# Reshaping a nanobody against a TnsA endonuclease C-terminal domain protein

The target was a TnsA endonuclease C-terminal domain-containing protein from Gammaproteobacteria, and the sequence used may be just one domain of it. The site in question combined helical surfaces, bearing aromatic, aliphatic and polar side chains, with two loops rich in acidic residues.

Target sequence: MKYWEEKEIPWAIITEKDFSKTVFLNIQWLYPAQSEELDQSALQNYFNLFVHAFAKNPDELITEVAQGLNVSYDLEPGEALYWLRNLLARHYFLFDLRLHYRKVTASMLTLNGHDEDAGEVKHVSG

Starting nanobody: QVQLQESGGGLVQAGGSLRLSCAASERAFKHYRIGWFRQAPGREREFLAQITSFGGRTYYAESVKDRTTISRDNAKNTVYLEMNNLNADDTGIYFCAALSVNSRRHYLFASYWGQGTQVTVSS

Co-folded model of the target and the binder:
Amino acid sequence: MKYWEEKEIPWAIITEKDFSKTVFLNIQWLYPAQSEELDQSALQNYFNLFVHAFAKNPDELITEVAQGLNVSYDLEPGEALYWLRNLLARHYFLFDLRLHYRKVTASMLTLNGHDEDAGEVKHVSG
Amino acid sequence: QVQLQESGGGLVQAGGSLRLSCAASERAFKHYRIGWFRQAPGREREFLAQITSFGGRTYYAESVKDRTTISRDNAKNTVYLEMNNLNADDTGIYFCAALSVNSRRHYLFASYWGQGTQVTVSS
Repeated sequence: MKYWEEKEIPWAIITEKDFSKTVFLNIQWLYPAQSEELDQSALQNYFNLFVHAFAKNPDELITEVAQGLNVSYDLEPGEALYWLRNLLARHYFLFDLRLHYRKVTASMLTLNGHDEDAGEVKHVSG
Repeated sequence: QVQLQESGGGLVQAGGSLRLSCAASERAFKHYRIGWFRQAPGREREFLAQITSFGGRTYYAESVKDRTTISRDNAKNTVYLEMNNLNADDTGIYFCAALSVNSRRHYLFASYWGQGTQVTVSS
């Protein structure tokens, strides 16, 4: 009887599951982008574009900023987000992986890869 | 690297058709929009058509829209331009270009150009 009751740590299990689930979903979304062979000039062009767009829209969700760029440049649905995903996967922008990427605003990003080739990667322990 | 190679130019009779090819390196083909432009002697380059890499959507200059088709063959990393009902004003050098965004401009910018292929329309 006591052994069963002492094994129930709902807060730890719920917290670990919720935290792990969000981090897992973010990594699941980002990981495939890391293996793509991208043209560096195109990636840099989109990086510069997003830097300007995020500065103008600090309180907007990064996914909504991407959709705004689709409209502004007559891009296809999902096209700007494709490049944002690749920029995030390569750590040009950093965000807290415990927050789902669809809930991240531009002001929550840390700018990284602009100062060095790849930049220092902040890593949520995985 | 990004490389673009046009082919298919030459002499064409008025009223005829042309079909140009732009062979693109894998990076150009996958990560840039491919556009076609032309330049008549003494004139600036003129946009004709573009095709996106993401969904293959097409866009045309209004002046040639009714007689021009752009398409892509993903197996060959090649973009094609077909133009019908040619006339002397269609004479010029035809270029493909790799287009990308630019934060300082309100439209796509040609980051890379092919060498061009001459098209001459005779009477």

All structures and binding effects described here were predicted by computation, and none was measured. Numbering runs sequentially along each chain and follows no antibody scheme. Each trial made replacements in the nanobody's binding loops (CDR1, CDR2 and CDR3) and was compared with the baseline, the best design up to that point.

Trial 1. Y32D/G56H put an acid in CDR1 and a histidine in CDR2. The starting design had no reliable pose, so neither old residue had contacts to assign. The variant ranked worse and was dropped. Its pose was also uncertain, leaving no structural explanation.

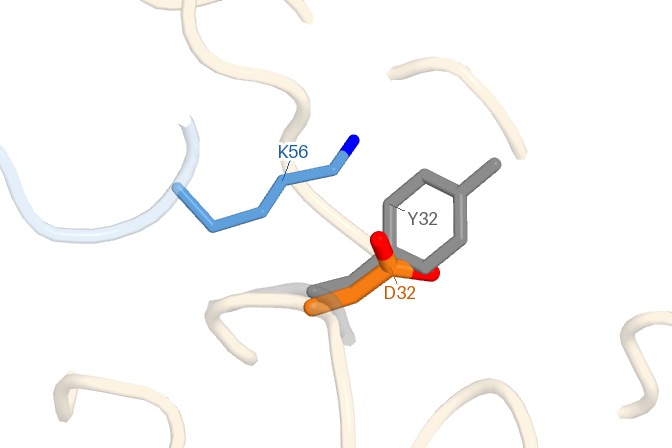
Y32D near target Lys56, with the old binder laid onto the new pose, the old side chain in gray, the new one in orange and target residues in blue. Each close-up shows one of several predicted models, with close polar atoms joined by dashes; the discussion ignores those that don't recur across predictions.

Trial 2. Y32P/S103T changed the same CDR1 tyrosine along with a CDR3 serine, again without known partners. This pair scored below the baseline and was set aside. No dependable pose emerged, and the two effects could not be separated.

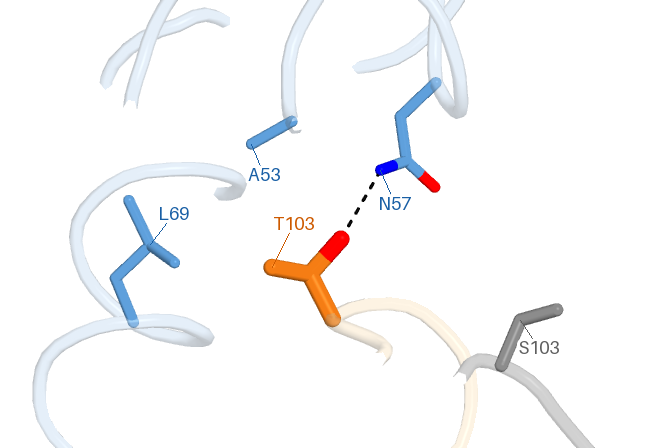
S103T with target Ala53, Asn57 and Leu69, the old binder laid onto the new pose.

Trial 3. F54R exchanged a CDR2 aromatic ring, whose contacts were undefined, for a positive charge. It ranked about level with the baseline, which stayed in place. The extra charge did not settle the nanobody on the target.

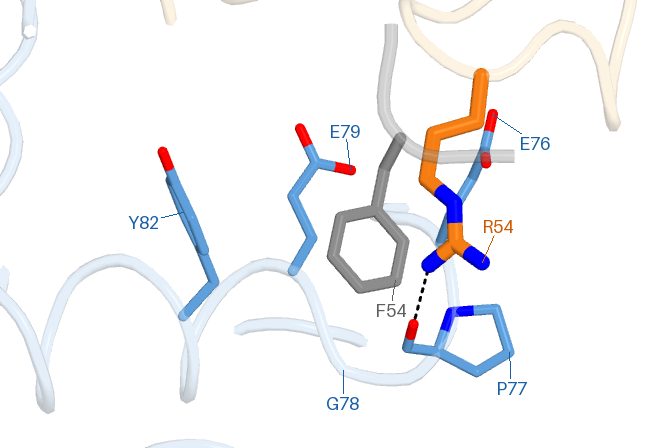
F54R beside target Glu76, Pro77, Gly78, Glu79 and Tyr82.

Trial 4. S100L/V101P altered two adjacent CDR3 residues, neither yet placed against the target. The pair was computed to be favorable and became the baseline. A credible pose now appeared: Leu100 lay against target Ala42 and Asn45, while Pro101 nestled among target Tyr46, Leu49 and Tyr73 and made a backbone hydrogen bond to Asn45. Added nonpolar surface and a stiffer loop probably suited this helical patch, though neither replacement was made alone.

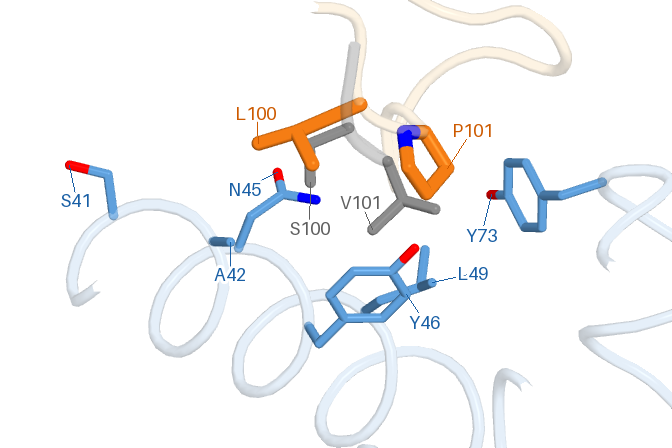
S100L/V101P among target Ala42, Asn45, Tyr46, Leu49 and Tyr73.

Trial 5. S103P replaced a CDR3 serine that touched target Leu49 and His52. The design ranked better, and the proline was carried forward. Pro103 kept the Leu49 contact and met target Asn45 and Asn48 in place of His52. Its ring may have fitted the helix face more closely while restraining the loop.

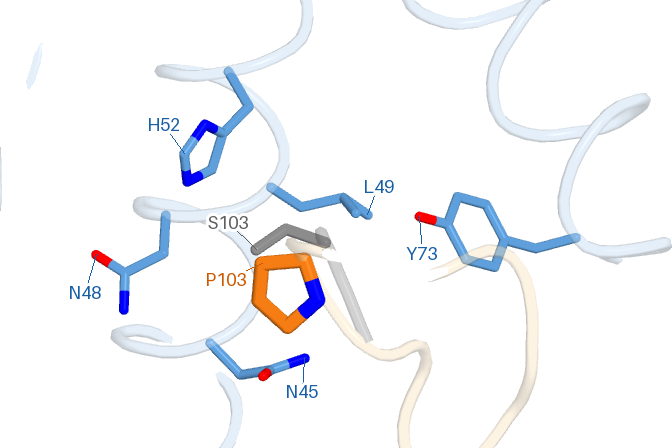
S103P facing target Asn45, Asn48, Leu49 and His52.

Trial 6. H31K changed a CDR1 histidine that rested on target Leu38 and Trp83 and hydrogen-bonded to the backbone of Asp39. It scored far below the baseline and was discarded. Lys31 still reached Leu38 and Trp83, and added a salt bridge to target Glu36 and a hydrogen bond to Tyr82. However, its bond to the Asp39 backbone was gone, as was one between binder Gly56 and target Glu76. The nanobody may have shifted, but with several contacts gained, the size of the drop was not readily explained.

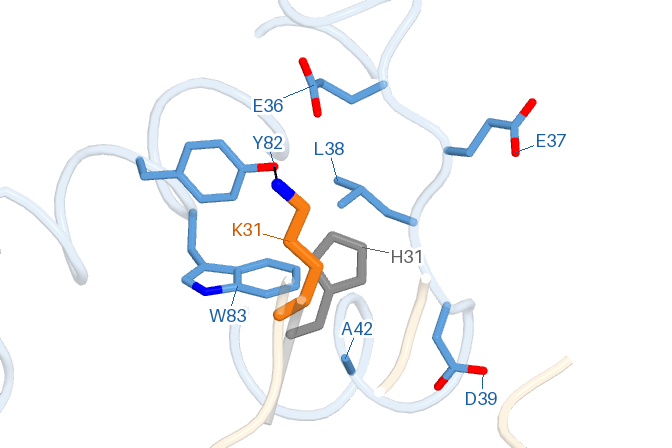
H31K with target Glu36, Leu38, Asp39, Tyr82 and Trp83.

Trial 7. L108F enlarged a CDR3 leucine that had no lasting contact with the target. The result scored above the baseline and took its place. Phe108 reached target Tyr73 and Leu75, and binder His106 also came against Tyr73. The larger ring plausibly bridged a gap to this nonpolar patch.

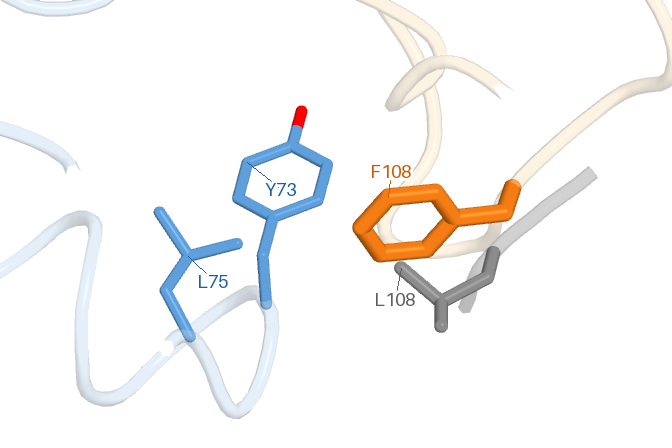
L108F next to target Tyr73 and Leu75.

Trial 8. R33L swapped out a CDR1 arginine that hydrogen-bonded to the backbone of target Asp74. The replacement was computed to be unfavorable, so arginine stayed. Leu33 touched target Leu75 but could not make that bond, and hydrogen bonds from binder Thr52 to target Glu76 and binder Tyr59 to target Asp74 also vanished. Arginine seemed to support a polar network along this acidic loop.

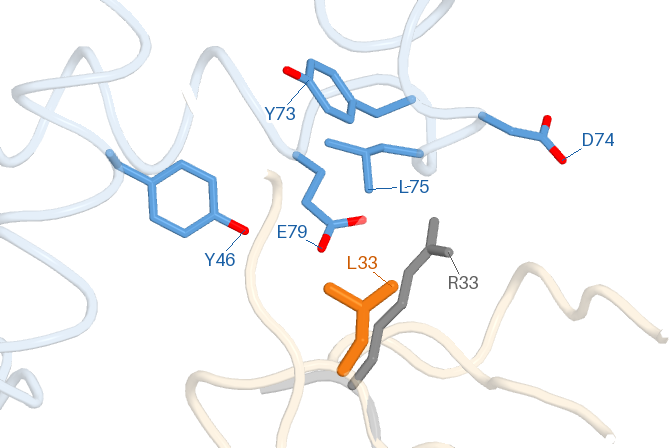
R33L near target Tyr73, Asp74, Leu75 and Glu79.

Trial 9. Y32P, this time alone, replaced a tyrosine that hydrogen-bonded to target Asp39 and lay against both it and Ala42. The variant ranked worse and was not kept. Pro32 contacted target Tyr46 and Trp83 instead, while binder His31 came away from target Leu38 and Trp83. Losing the hydroxyl and bending CDR1 probably cost more than the loop's new contacts near target Glu37 returned.

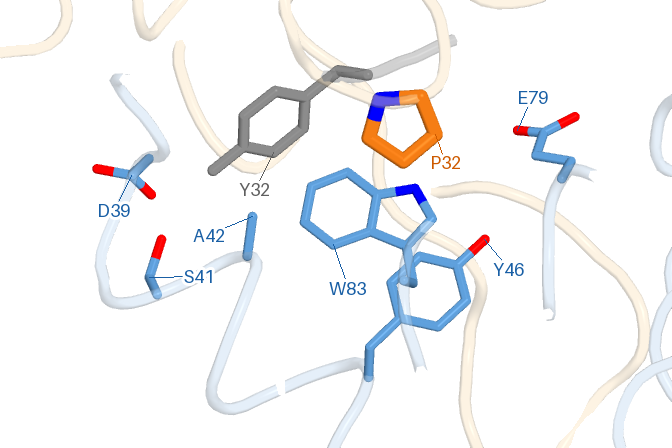
Y32P among target Asp39, Ala42, Tyr46 and Trp83.

Trial 10. P101E put an acid in place of the CDR3 proline seated among target Tyr46, Leu49 and Tyr73. It ranked far worse, and proline remained. The nanobody no longer had a reliable pose. A likely cause was the cost of burying a charge among largely nonpolar side chains, perhaps compounded by a looser loop.

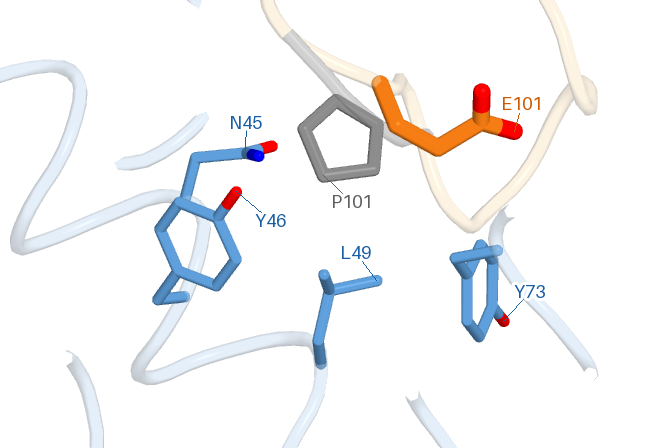
P101E with target Asn45, Tyr46, Leu49 and Tyr73.

Trial 11. G55E added a side chain to a CDR2 glycine that only grazed target Glu76. The replacement was computed to be favorable and joined the baseline. Glu55 pressed against Glu76 and hydrogen-bonded to it through the binder backbone, although this brought two negative charges close together. A few contacts lapsed elsewhere, including binder Phe108 with target Tyr73. The backbone bond and closer packing may have outweighed the repulsion.

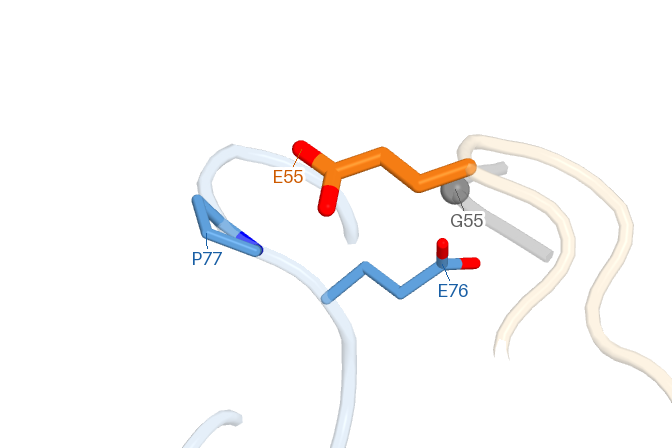
G55E beside target Glu76 and Pro77.

Trial 12. E55R/Y112Q reversed the charge beside target Glu76 and replaced a CDR3 tyrosine that hydrogen-bonded to target Ser41. Together they scored below the baseline and were dropped. Arg55 retained the backbone bond to Glu76 and also touched target Pro77, whereas Gln112 found no stable partner. The missing Ser41 bond might account for the result, but the charge reversal could not be judged separately.

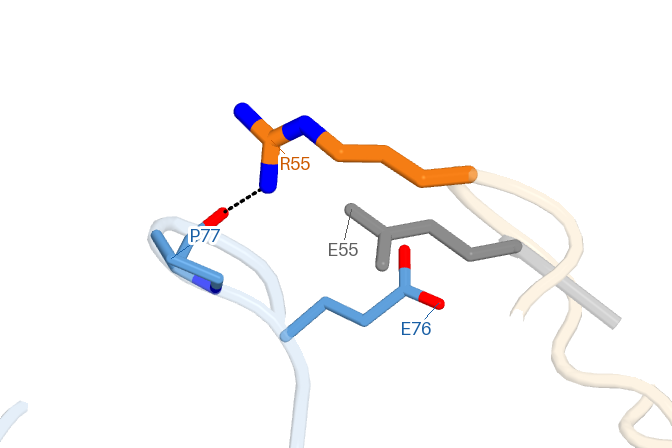
E55R beside target Glu76 and Pro77.

Trial 13. R104Y changed a CDR3 arginine that merely brushed target His52 and Tyr73. The effect was computed to be roughly neutral, and the baseline kept arginine. Tyr104 leaned on His52, apparently too peripheral a contact to matter much.

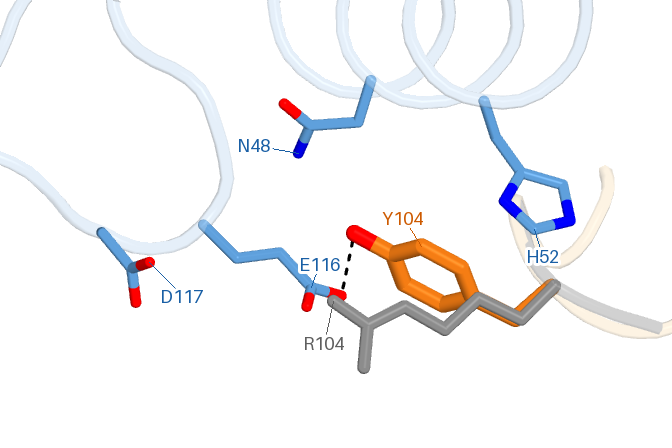
R104Y near target Asn48, His52, Glu116 and Asp117.

Trial 14. R57D/P101N replaced a CDR2 arginine lying against target Glu76 and the proline within the target's Tyr46, Leu49 and Tyr73 cluster. The combination was computed to be strongly unfavorable and was rejected. No trustworthy pose remained. A polar residue at position 101 could have been enough, as in trial 10, though Asp57 may also have been repelled by the acidic loop.

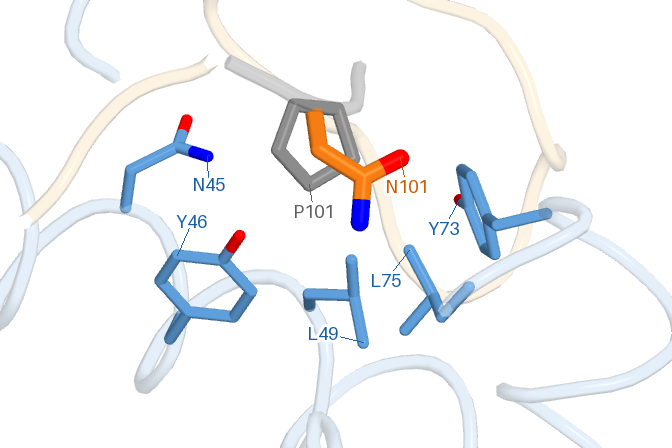
P101N with target Asn45, Tyr46, Leu49 and Tyr73, the variant laid onto the earlier design's pose.

Trial 15. P101Y exchanged that same proline, with its nonpolar contacts and backbone bond to target Asn45, for a large aromatic residue. It scored far below the baseline and went no further. Tyr101 preserved the bond and touched target Tyr73 but lost Tyr46 and Leu49. Backbone hydrogen bonds from binder Asn102 and Arg105 to Tyr73 disappeared too. This suggested that the position depended on proline's compact shape and constrained backbone as well as its nonpolar surface.

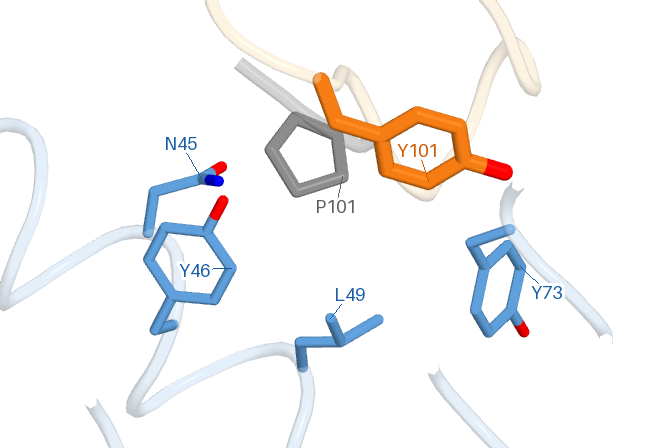
P101Y among target Asn45, Tyr46, Leu49 and Tyr73.

Trial 16. E55N/F108H neutralized the residue beside target Glu76 and replaced the ring resting on target Leu75. The design ranked worse, so neither replacement was retained. Asn55 held the same backbone bond and packing with Glu76, while His108 only skimmed target Tyr73 and Leu75. Weaker nonpolar contact at position 108 was a plausible cause, though it was not isolated.

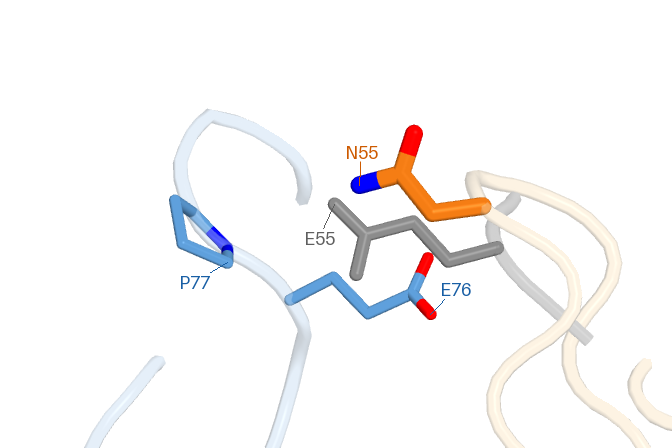
E55N beside target Glu76 and Pro77.

Trial 17. P103H replaced the CDR3 proline that sat against target Asn48 and Leu49. It was computed to be unfavorable and was left out. His103 kept both contacts, reached target His52 and made a backbone bond to target Tyr73, but binder Arg105 lost its own bond to that tyrosine. Proline's hold on the loop shape probably mattered more than the extra reach.

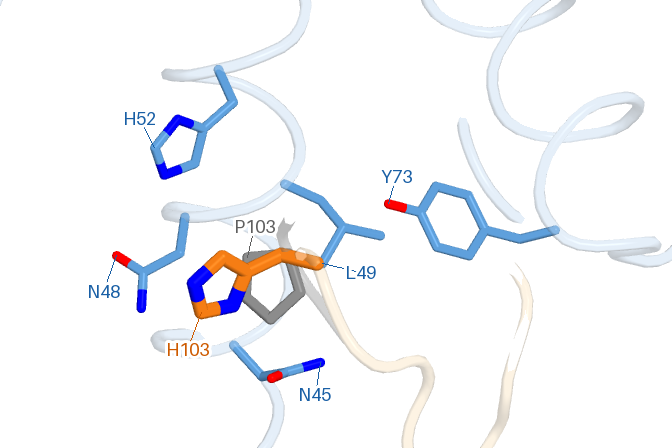
P103H facing target Asn48, Leu49, His52 and Tyr73.

The best design overall was the baseline set in trial 11, carrying G55E/S100L/V101P/S103P/L108F. It ranked far better than the starting nanobody and had a confidently predicted interface.

Final nanobody: QVQLQESGGGLVQAGGSLRLSCAASERAFKHYRIGWFRQAPGREREFLAQITSFEGRTYYAESVKDRTTISRDNAKNTVYLEMNNLNADDTGIYFCAALLPNPRRHYFFASYWGQGTQVTVSS

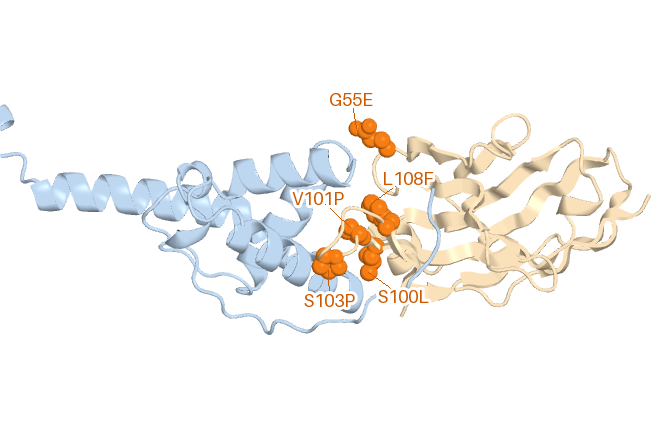
The whole final complex, with the target in pale blue, the binder in pale orange and side chains that differ from the start as orange spheres.

For this target, the predictions favored a CDR3 that brought compact, nonpolar side chains to the helical face. Binder Pro101 was central, fitting among target Tyr46, Leu49 and Tyr73, with Leu100 and Pro103 along the same helix and Phe108 reaching target Leu75. Binder Tyr112 added a hydrogen bond to target Ser41, while position 104 accepted arginine or tyrosine about equally.

Around that core, the predictions favored hydrogen bonds to the acidic loops. In CDR1, that meant keeping Tyr32 at target Asp39 and Arg33 at the backbone of target Asp74, with His31 against target Leu38 and Trp83. In CDR2, it meant close packing and backbone bonds around target Glu76, where glutamate at position 55 outranked glycine despite its charge. The predictions argued against charged or bulky residues at 101, histidine at 103, lysine at 31, proline at 32 and leucine at 33. Less certainly, because they came in pairs, they also argued against asparagine at 101, histidine at 108 and glutamine at 112.